The starting design is a nanobody that sits against strands of a phage head closure protein from Bacillota, using all three CDR loops. Any effect on binding described here is estimated from modeled structures and has not been tested experimentally.

Target: MKAADFNRKVAFGTVESKQNPNNGSIKKTFVKQFSLWYAPKTRTLNQQYQIQGTPLDNTKVIVVRHNTAVEGIKVAQIDGMMYDIVQYSPDESNSIITYDFVTLKRRA

Starting nanobody: QVQLQESGGGLVQAGGSLRLSCAASGRSFSTYDMGWFRKAPGKEREFVAAIDADNDTTYYADSVKGRFAFSRDNAKNTVYLQMNSLKPEDTAVYYCVASNPIEFYLNLPSEYRYWGQGTQVTVSS

Predicted structure:
């Protein structure tokens, strides 16, 4: 993969909830911790068929350069849309250039 | 089909206790926000308790704080509401609720996609 392929931004973070002391509302919000550049990974038609009806249904895969900060992160935001990180496949090889695969499922 | 089924309601004297259960079926709800609302005759649905699925924080309406305890058993796909020191004002139909965790308000009934059929709790003086 080339550096120019990583031209889109993803925010990684958490969801917090707080009760407003003035009106009592209990709101959940995304709190960004950091962003990375990513490259999209396209599934083949056969791969899309194989995941239909499984827990990976309606998911997509993005590629980031290896970054251990992604370990344990649960939520991502891309273009205002929220995603659960359902799988993180790090490349922990000793290669000079390594890539991590992050599987995202859109929150309803 | 996704379903929420409440049980454990009934008639109890003031000062007594009940434990409500809500069994979920059709999918795992371990990643869902879940909670309880209640509706008394002539009143709008009132928030009782909810759990934030992202961090397991539990919230309670002021009217029930210290008396009610919400818990979740993900292995059984079930949530519970332990209700202690019951008052006649707690008389209502209690509904179990669930929704995917998104940016929303945990204490608004319109934010929840899934609703159980309800269980009647009656507290006599």
């Amino acid at each position: 993969m080339k550096a120019a392929d990583f031209n889109r931004k993803v925010a990684f973070g958490t969801v917090e909830s707080k009760q407003n002391p003035n009106n009592g509302s209990i709101k959940k919000t995304f709190v960004k911790q950091f962003s990375l550049w990513y490259a999209p990974k396209t599934r083949t038609l056969n791969q899309q068929y194989q995941i239909q009806g499984t827990p990976l249904d309606n998911t997509k895969v993005i590629v980031v350069r290896h970054n251990t900060a992604v370990e344990g992160i649960k939520v991502a935001q891309i273009d205002g849309m929220m995603y659960d990180i359902v799988q993180y496949s790090p490349d922990e090889s000793n290669s000079i250039i390594t890539y991590d695969f992050v599987t995202l499922k859109r929150r309803a | 089909q996704v379903q929420l089924q409440e049980s454990g309601g009934g008639l109890v004297q003031a000062g007594g206790s009940l434990r409500l259960s809500c069994a979920a079926s059709g999918r795992s709800f371990s990643t869902y926000d879940m909670g309880w609302f209640r509706k008394a005759p002539g009143k709008e649905r009132e928030f009782v308790a909810a759990i934030d699925a992202d961090n397991d924080t539990t919230y309670y309406a002021d009217s029930v704080k210290g008396r009610f305890a919400f818990s979740r058993d993900n292995a059984k796909n079930t949530v519970y509401l332990q209700m202690n020191s019951l008052k006649p004002e707690d008389t209502a139909v209690y509904y179990c609720v669930a929704s995917n965790p998104i940016e929303f308000y945990l204490n608004l009934p319109s934010e929840y996609r899934y609703w159980g059929q309800g269980t009647q709790v009656t507290v006599s003086s």

Numbering is sequential along each chain, not by an antibody scheme. In CDR3, F104 and L106 pair backbone to backbone with target K28 and I26. Binder D33, D52 and D54 form salt bridges with K28, while binder Y59 hydrogen-bonds to target S17. Each trial mutates the parent sequence, meaning the best design so far.

## Trial 1

Problem: What does N107T do in CDR3?

Solution: Predicted binding is reduced, so the parent sequence stays. N107 hydrogen-bonds to the backbone of target G24 and I26, which shorter threonine may struggle to span. The variant has no reliable pose to confirm this.

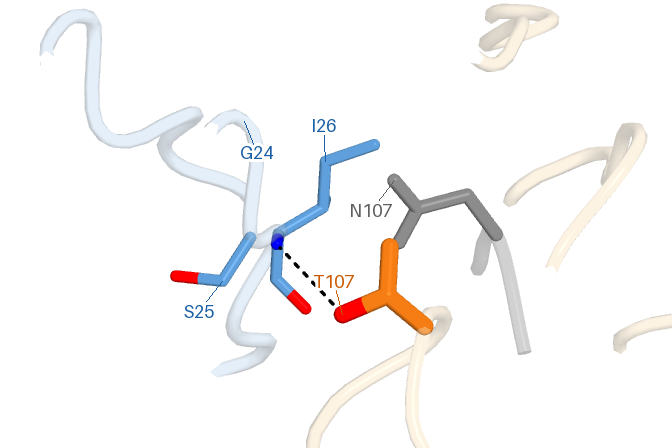
N107T beside target G24, S25 and I26, with the old side chain gray, the new one orange and target residues blue. Only one of the repeated predictions is pictured each time, with dashes for its possible hydrogen bonds; the text follows the consensus of the predictions, so the two can differ.

## Trial 2

Problem: How does D52W+N55H fare in CDR2?

Solution: It greatly reduces predicted binding and is dropped. D52 engages target S17 and K28, while N55 only grazes the surface. Tryptophan may crowd this polar spot, but the pose is uncertain and neither mutation is tested alone.

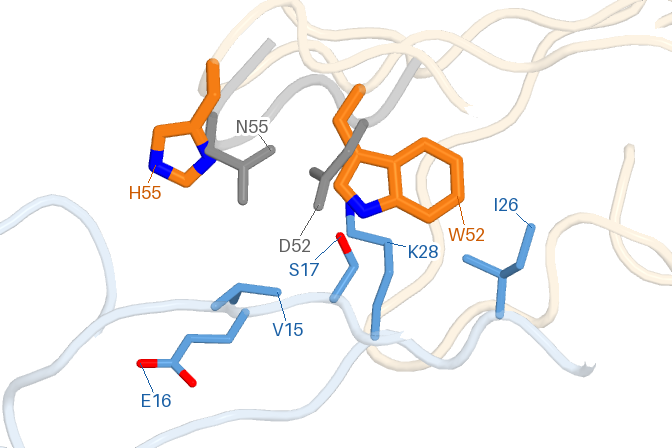
D52W+N55H laid onto the parent sequence's pose, near target V15, S17 and K28.

## Trial 3

Problem: What follows from P101I+F104Y in CDR3?

Solution: Predicted binding is improved, and this becomes the parent sequence. I101 gives up proline's contacts with target R107, while Y104 keeps the backbone pairing and packing with target K28. Binder I102 gains packing against target V15 and T29, suggesting that the loop settles differently. Neither mutation can take sole credit.

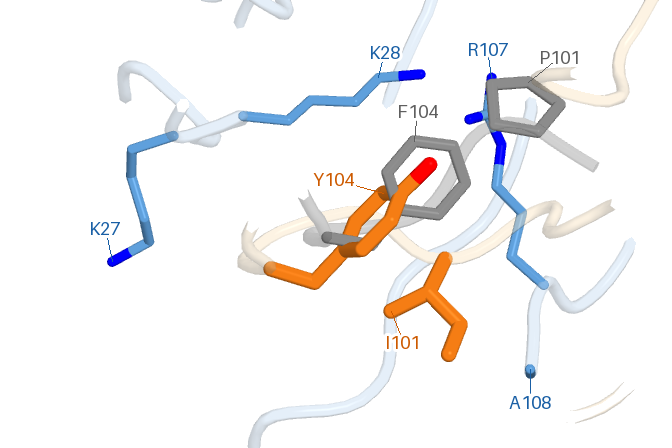
P101I+F104Y with target K27, K28, R107 and A108.

## Trial 4

Problem: What if Y59F+Y104F removes a hydroxyl from both CDR2 and CDR3?

Solution: Predicted binding is sharply reduced, so both tyrosines stay. F59 cannot make tyrosine's hydrogen bonds to target S17, and F104 keeps its backbone bond to target K28 but loses the packing. Either loss could contribute.

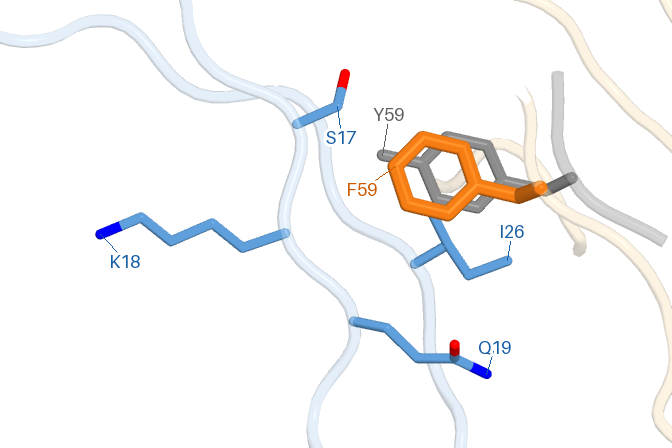
Y59F with target S17, Q19 and I26.

## Trial 5

Problem: How does CDR3 respond to I102Y?

Solution: Predicted binding is improved, and Y102 joins the parent sequence. The ring trades contact with target T29 and F30 for V75, Y83 and D84, while retaining V15, M82 and R107. It also hydrogen-bonds to the side chain and backbone of D84. A ring with a polar tip seems to suit this partly hydrophobic patch.

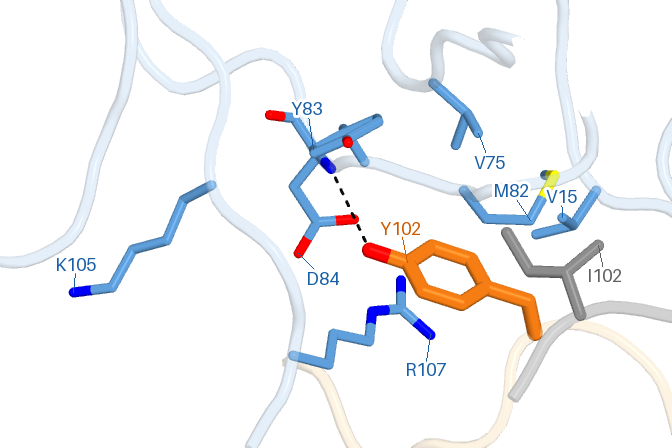
I102Y among target V15, V75, M82, Y83, D84 and R107.

## Trial 6

Problem: What comes of Y104V+N107T in CDR3?

Solution: The pair reduces predicted binding and is set aside. V104 preserves the contacts with target K28, but T107 lacks the hydrogen bond to target G24. This fits trial 1, although valine may share the cost.

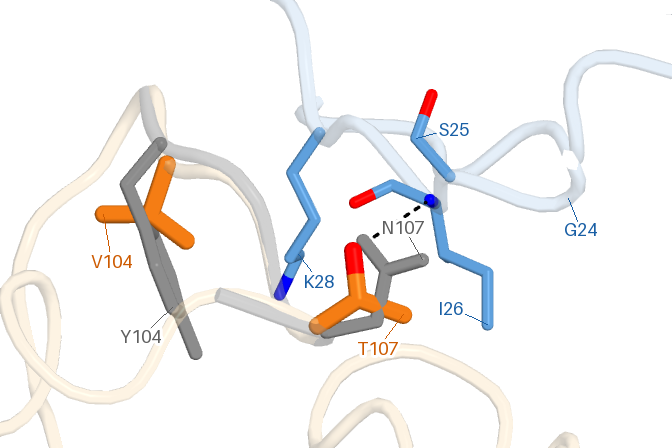
Y104V+N107T along target G24, S25, I26 and K28.

## Trial 7

Problem: What happens when D52E+D54E lengthens the CDR2 acids?

Solution: Predicted binding is about unchanged, and the parent sequence stands. E52 keeps a hydrogen bond to target S17 but loses the salt bridge to K28. E54 retains its own bridge and adds packing against target V15. Extra length appears tolerable here.

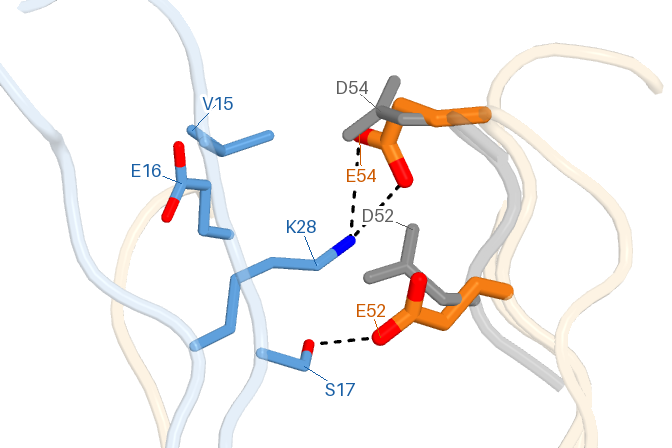
D52E+D54E near target V15, S17 and K28.

## Trial 8

Problem: What is the effect of Y59R in CDR2?

Solution: Predicted binding is greatly reduced, so Y59 remains. Arginine still hydrogen-bonds to target S17 but no longer lies against S17 and Q19. Hydrogen bonding alone seems insufficient, and the ring's shape or neutrality probably matters too.

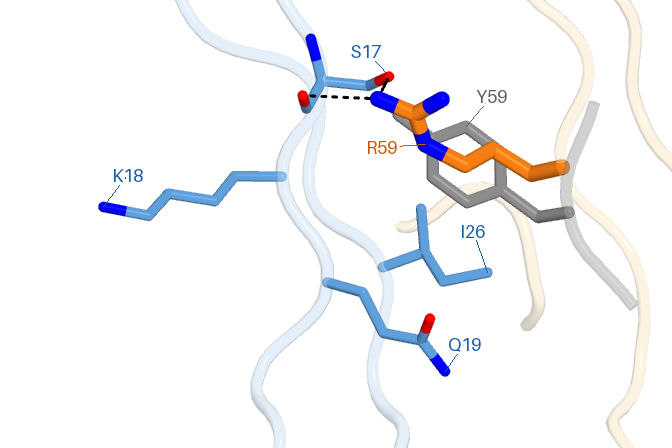
Y59R beside target S17, Q19 and I26.

## Trial 9

Problem: How does D33S+Y59K, spanning CDR1 and CDR2, turn out?

Solution: It strongly reduces predicted binding and is discarded. Serine lacks the charge that pairs D33 with target K28, and lysine lacks the ring that rests on target S17, Q19 and I26. The variant cannot be placed reliably, so both explanations are tentative.

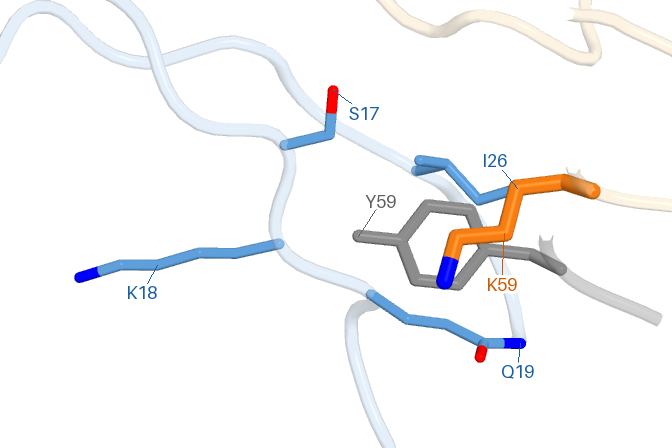
Y59K near target S17, Q19 and I26.

## Trial 10

Problem: What if N107F puts a ring in CDR3?

Solution: Predicted binding is much reduced, and N107 is kept. Phenylalanine cannot replace the amide's hydrogen bonds to target G24 and I26, and it finds no lasting contact. The nanobody shifts, and its framework residue F47 loses contact with I26.

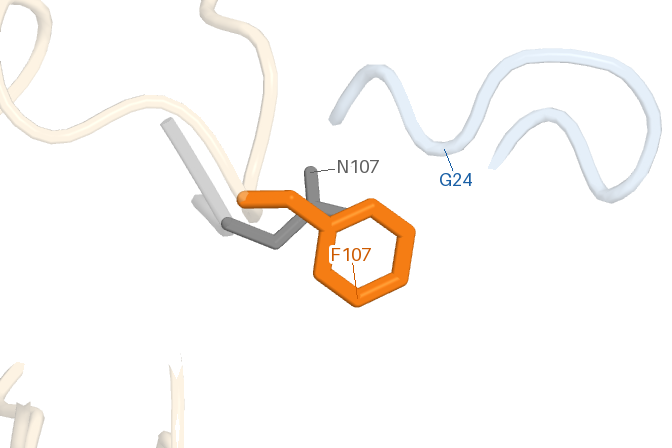
N107F near target G24, with the old binder laid onto the new pose.

## Trial 11

Problem: Where does L106W in CDR3 lead?

Solution: Predicted binding is heavily reduced, so leucine stays. L106 pairs with the backbone of target I26 and nestles against I26 and K28. Tryptophan is plausibly too large for that space, though no dependable pose emerges.

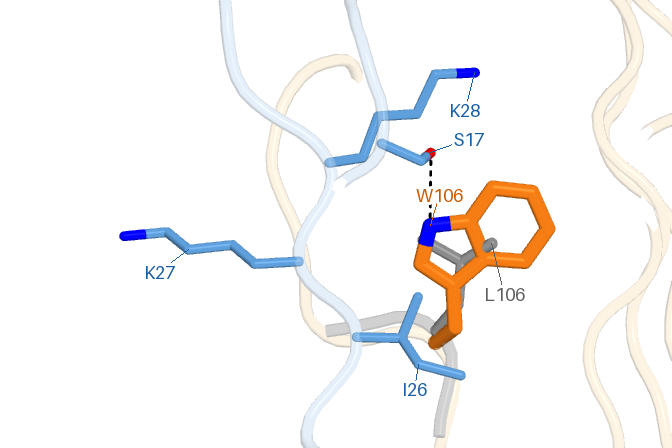
L106W with target S17, I26, K27 and K28.

## Trial 12

Problem: What does a larger CDR3 ring, Y104W, do?

Solution: It greatly reduces predicted binding and is not kept. W104 makes the same kinds of contact with target K28 as tyrosine. Elsewhere, binder N100 loses its hydrogen bond to target R107, but other contacts form, leaving the size of the drop unexplained.

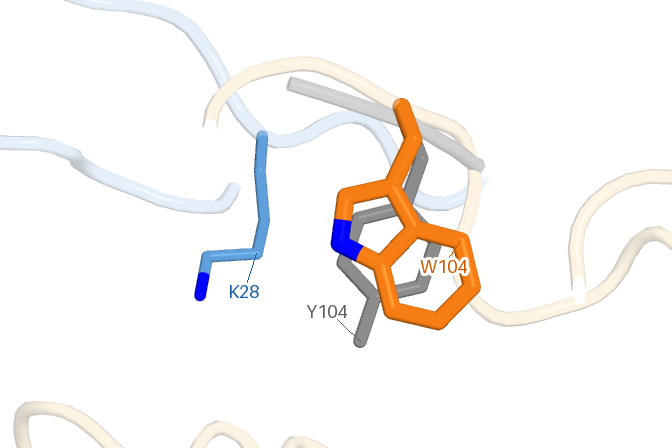
Y104W beside target K28.

## Trial 13

Problem: What results from D54E+Y102Q in CDR2 and CDR3?

Solution: Predicted binding is sharply reduced, and the parent sequence holds. E54 gains contacts, including a salt bridge to target R107, but Q102 retains only packing against target M82. Since D54E is tolerated in trial 7's pair, losing the tyrosine is the likelier cause.

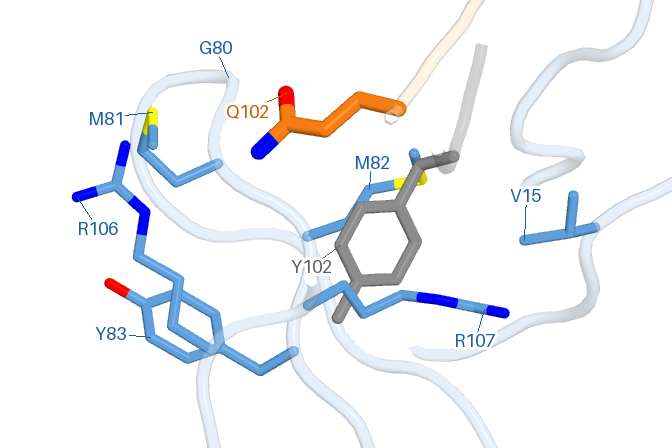
Y102Q near target V15, M82, Y83 and R107.

## Trial 14

Problem: How does D33N in CDR1 compare?

Solution: Predicted binding is greatly reduced, so D33 stays. Asparagine has nearly the same shape but cannot form the salt bridge to target K28. This points to the charge as important, although the variant's pose is unresolved.

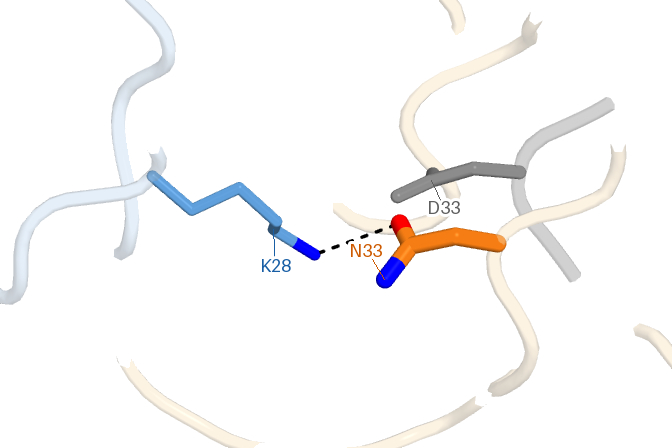
D33N beside target K28.

## Trial 15

Problem: What does D52E+A53S change in CDR2?

Solution: Predicted binding is essentially unchanged, and neither mutation is adopted. S53, like alanine, only brushes target K28, and E52 still hydrogen-bonds to target S17. Binder positions 52 and 54 lose their salt bridges to K28, suggesting that these matter less than the one from D33.

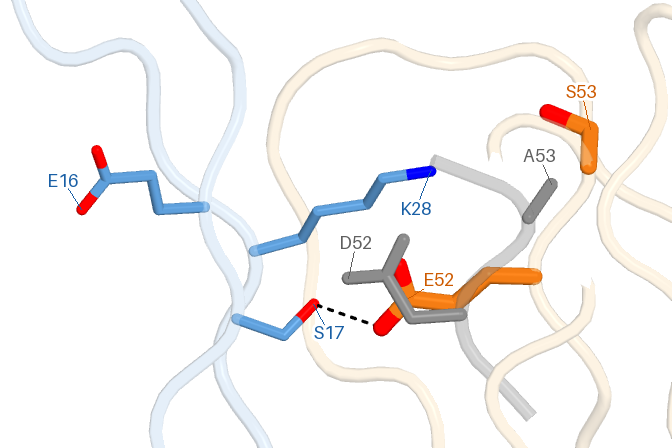
D52E+A53S with target E16, S17 and K28.

## Trial 16

Problem: What about D33Y+D52E in CDR1 and CDR2?

Solution: The pair strongly reduces predicted binding and is dropped. A bulky neutral ring replaces the D33 charge facing target K28, and no trustworthy pose results. D52E is tolerated in other pairs, so suspicion falls on D33Y.

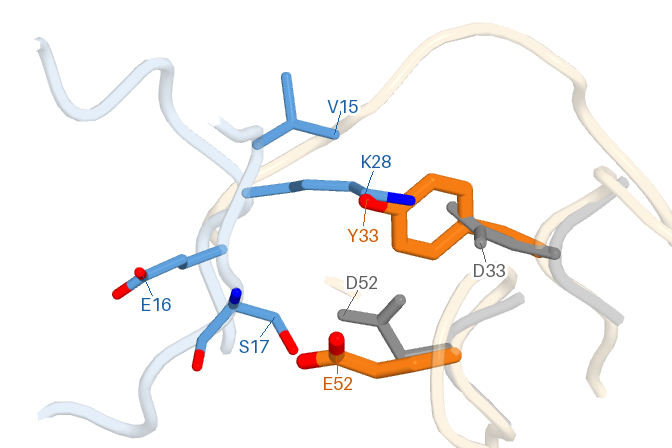
D33Y+D52E laid onto the parent sequence's pose, near target V15, S17 and K28.

## Trial 17

Problem: How does A53D+Y102W fare in CDR2 and CDR3?

Solution: Predicted binding is greatly reduced, leaving the parent sequence in place. W102 covers the same patch as tyrosine but loses the hydrogen bonds to target D84. D53 forms salt bridges to target K28 and R107, while binder D52 and D54 lose theirs and Y59 loses a hydrogen bond to target S17. Either mutation could be responsible.

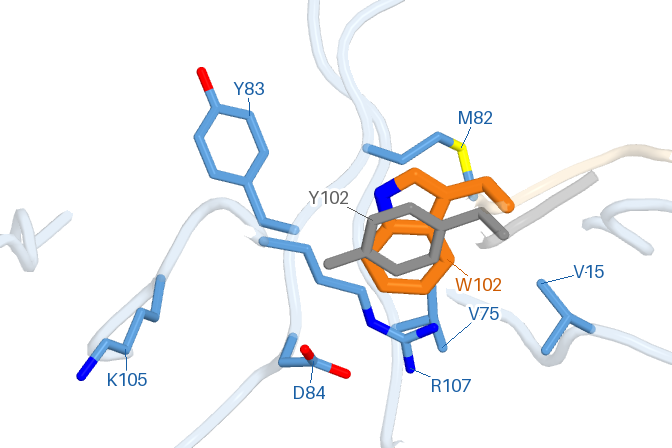
Y102W among target V15, V75, M82, Y83, D84 and R107.

## What the predictions favor

The best design is P101I+I102Y+F104Y, from trials 3 and 5. Its predicted binding is greatly improved over the start, and its interface is modeled with moderate confidence.

Final nanobody: QVQLQESGGGLVQAGGSLRLSCAASGRSFSTYDMGWFRKAPGKEREFVAAIDADNDTTYYADSVKGRFAFSRDNAKNTVYLQMNSLKPEDTAVYYCVASNIYEYYLNLPSEYRYWGQGTQVTVSS

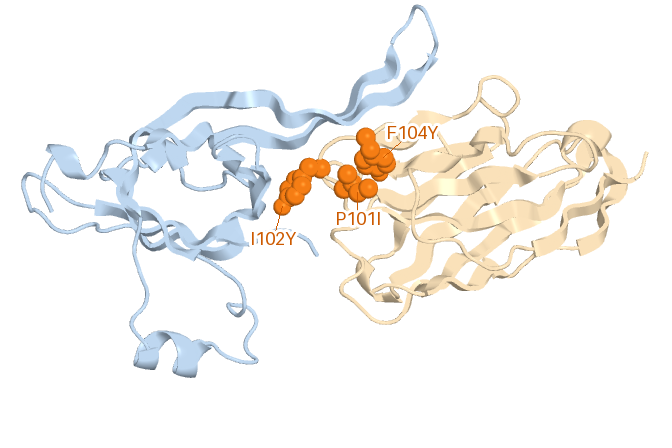
The final complex, with the target pale blue, the binder pale orange and the side chains of P101I+I102Y+F104Y as orange spheres.

The predictions favor a CDR3 that runs along target G24 to F30, held by hydrogen bonds to the target backbone. Within it, they prefer tyrosine at 104, introduced together with isoleucine at 101, then leucine at 106 and asparagine's amide at 107. Tyrosines at binder 59 and 102 combine ring packing with hydrogen bonds to target S17 and D84, respectively. Binder 33 appears to need a negative charge facing target K28, while 52 and 54 tolerate either acid in the pairs tried.

The models disfavor neutralizing binder D33, replacing Y59 or Y102, putting tryptophan at 104 or 106, and exchanging N107 for threonine or phenylalanine.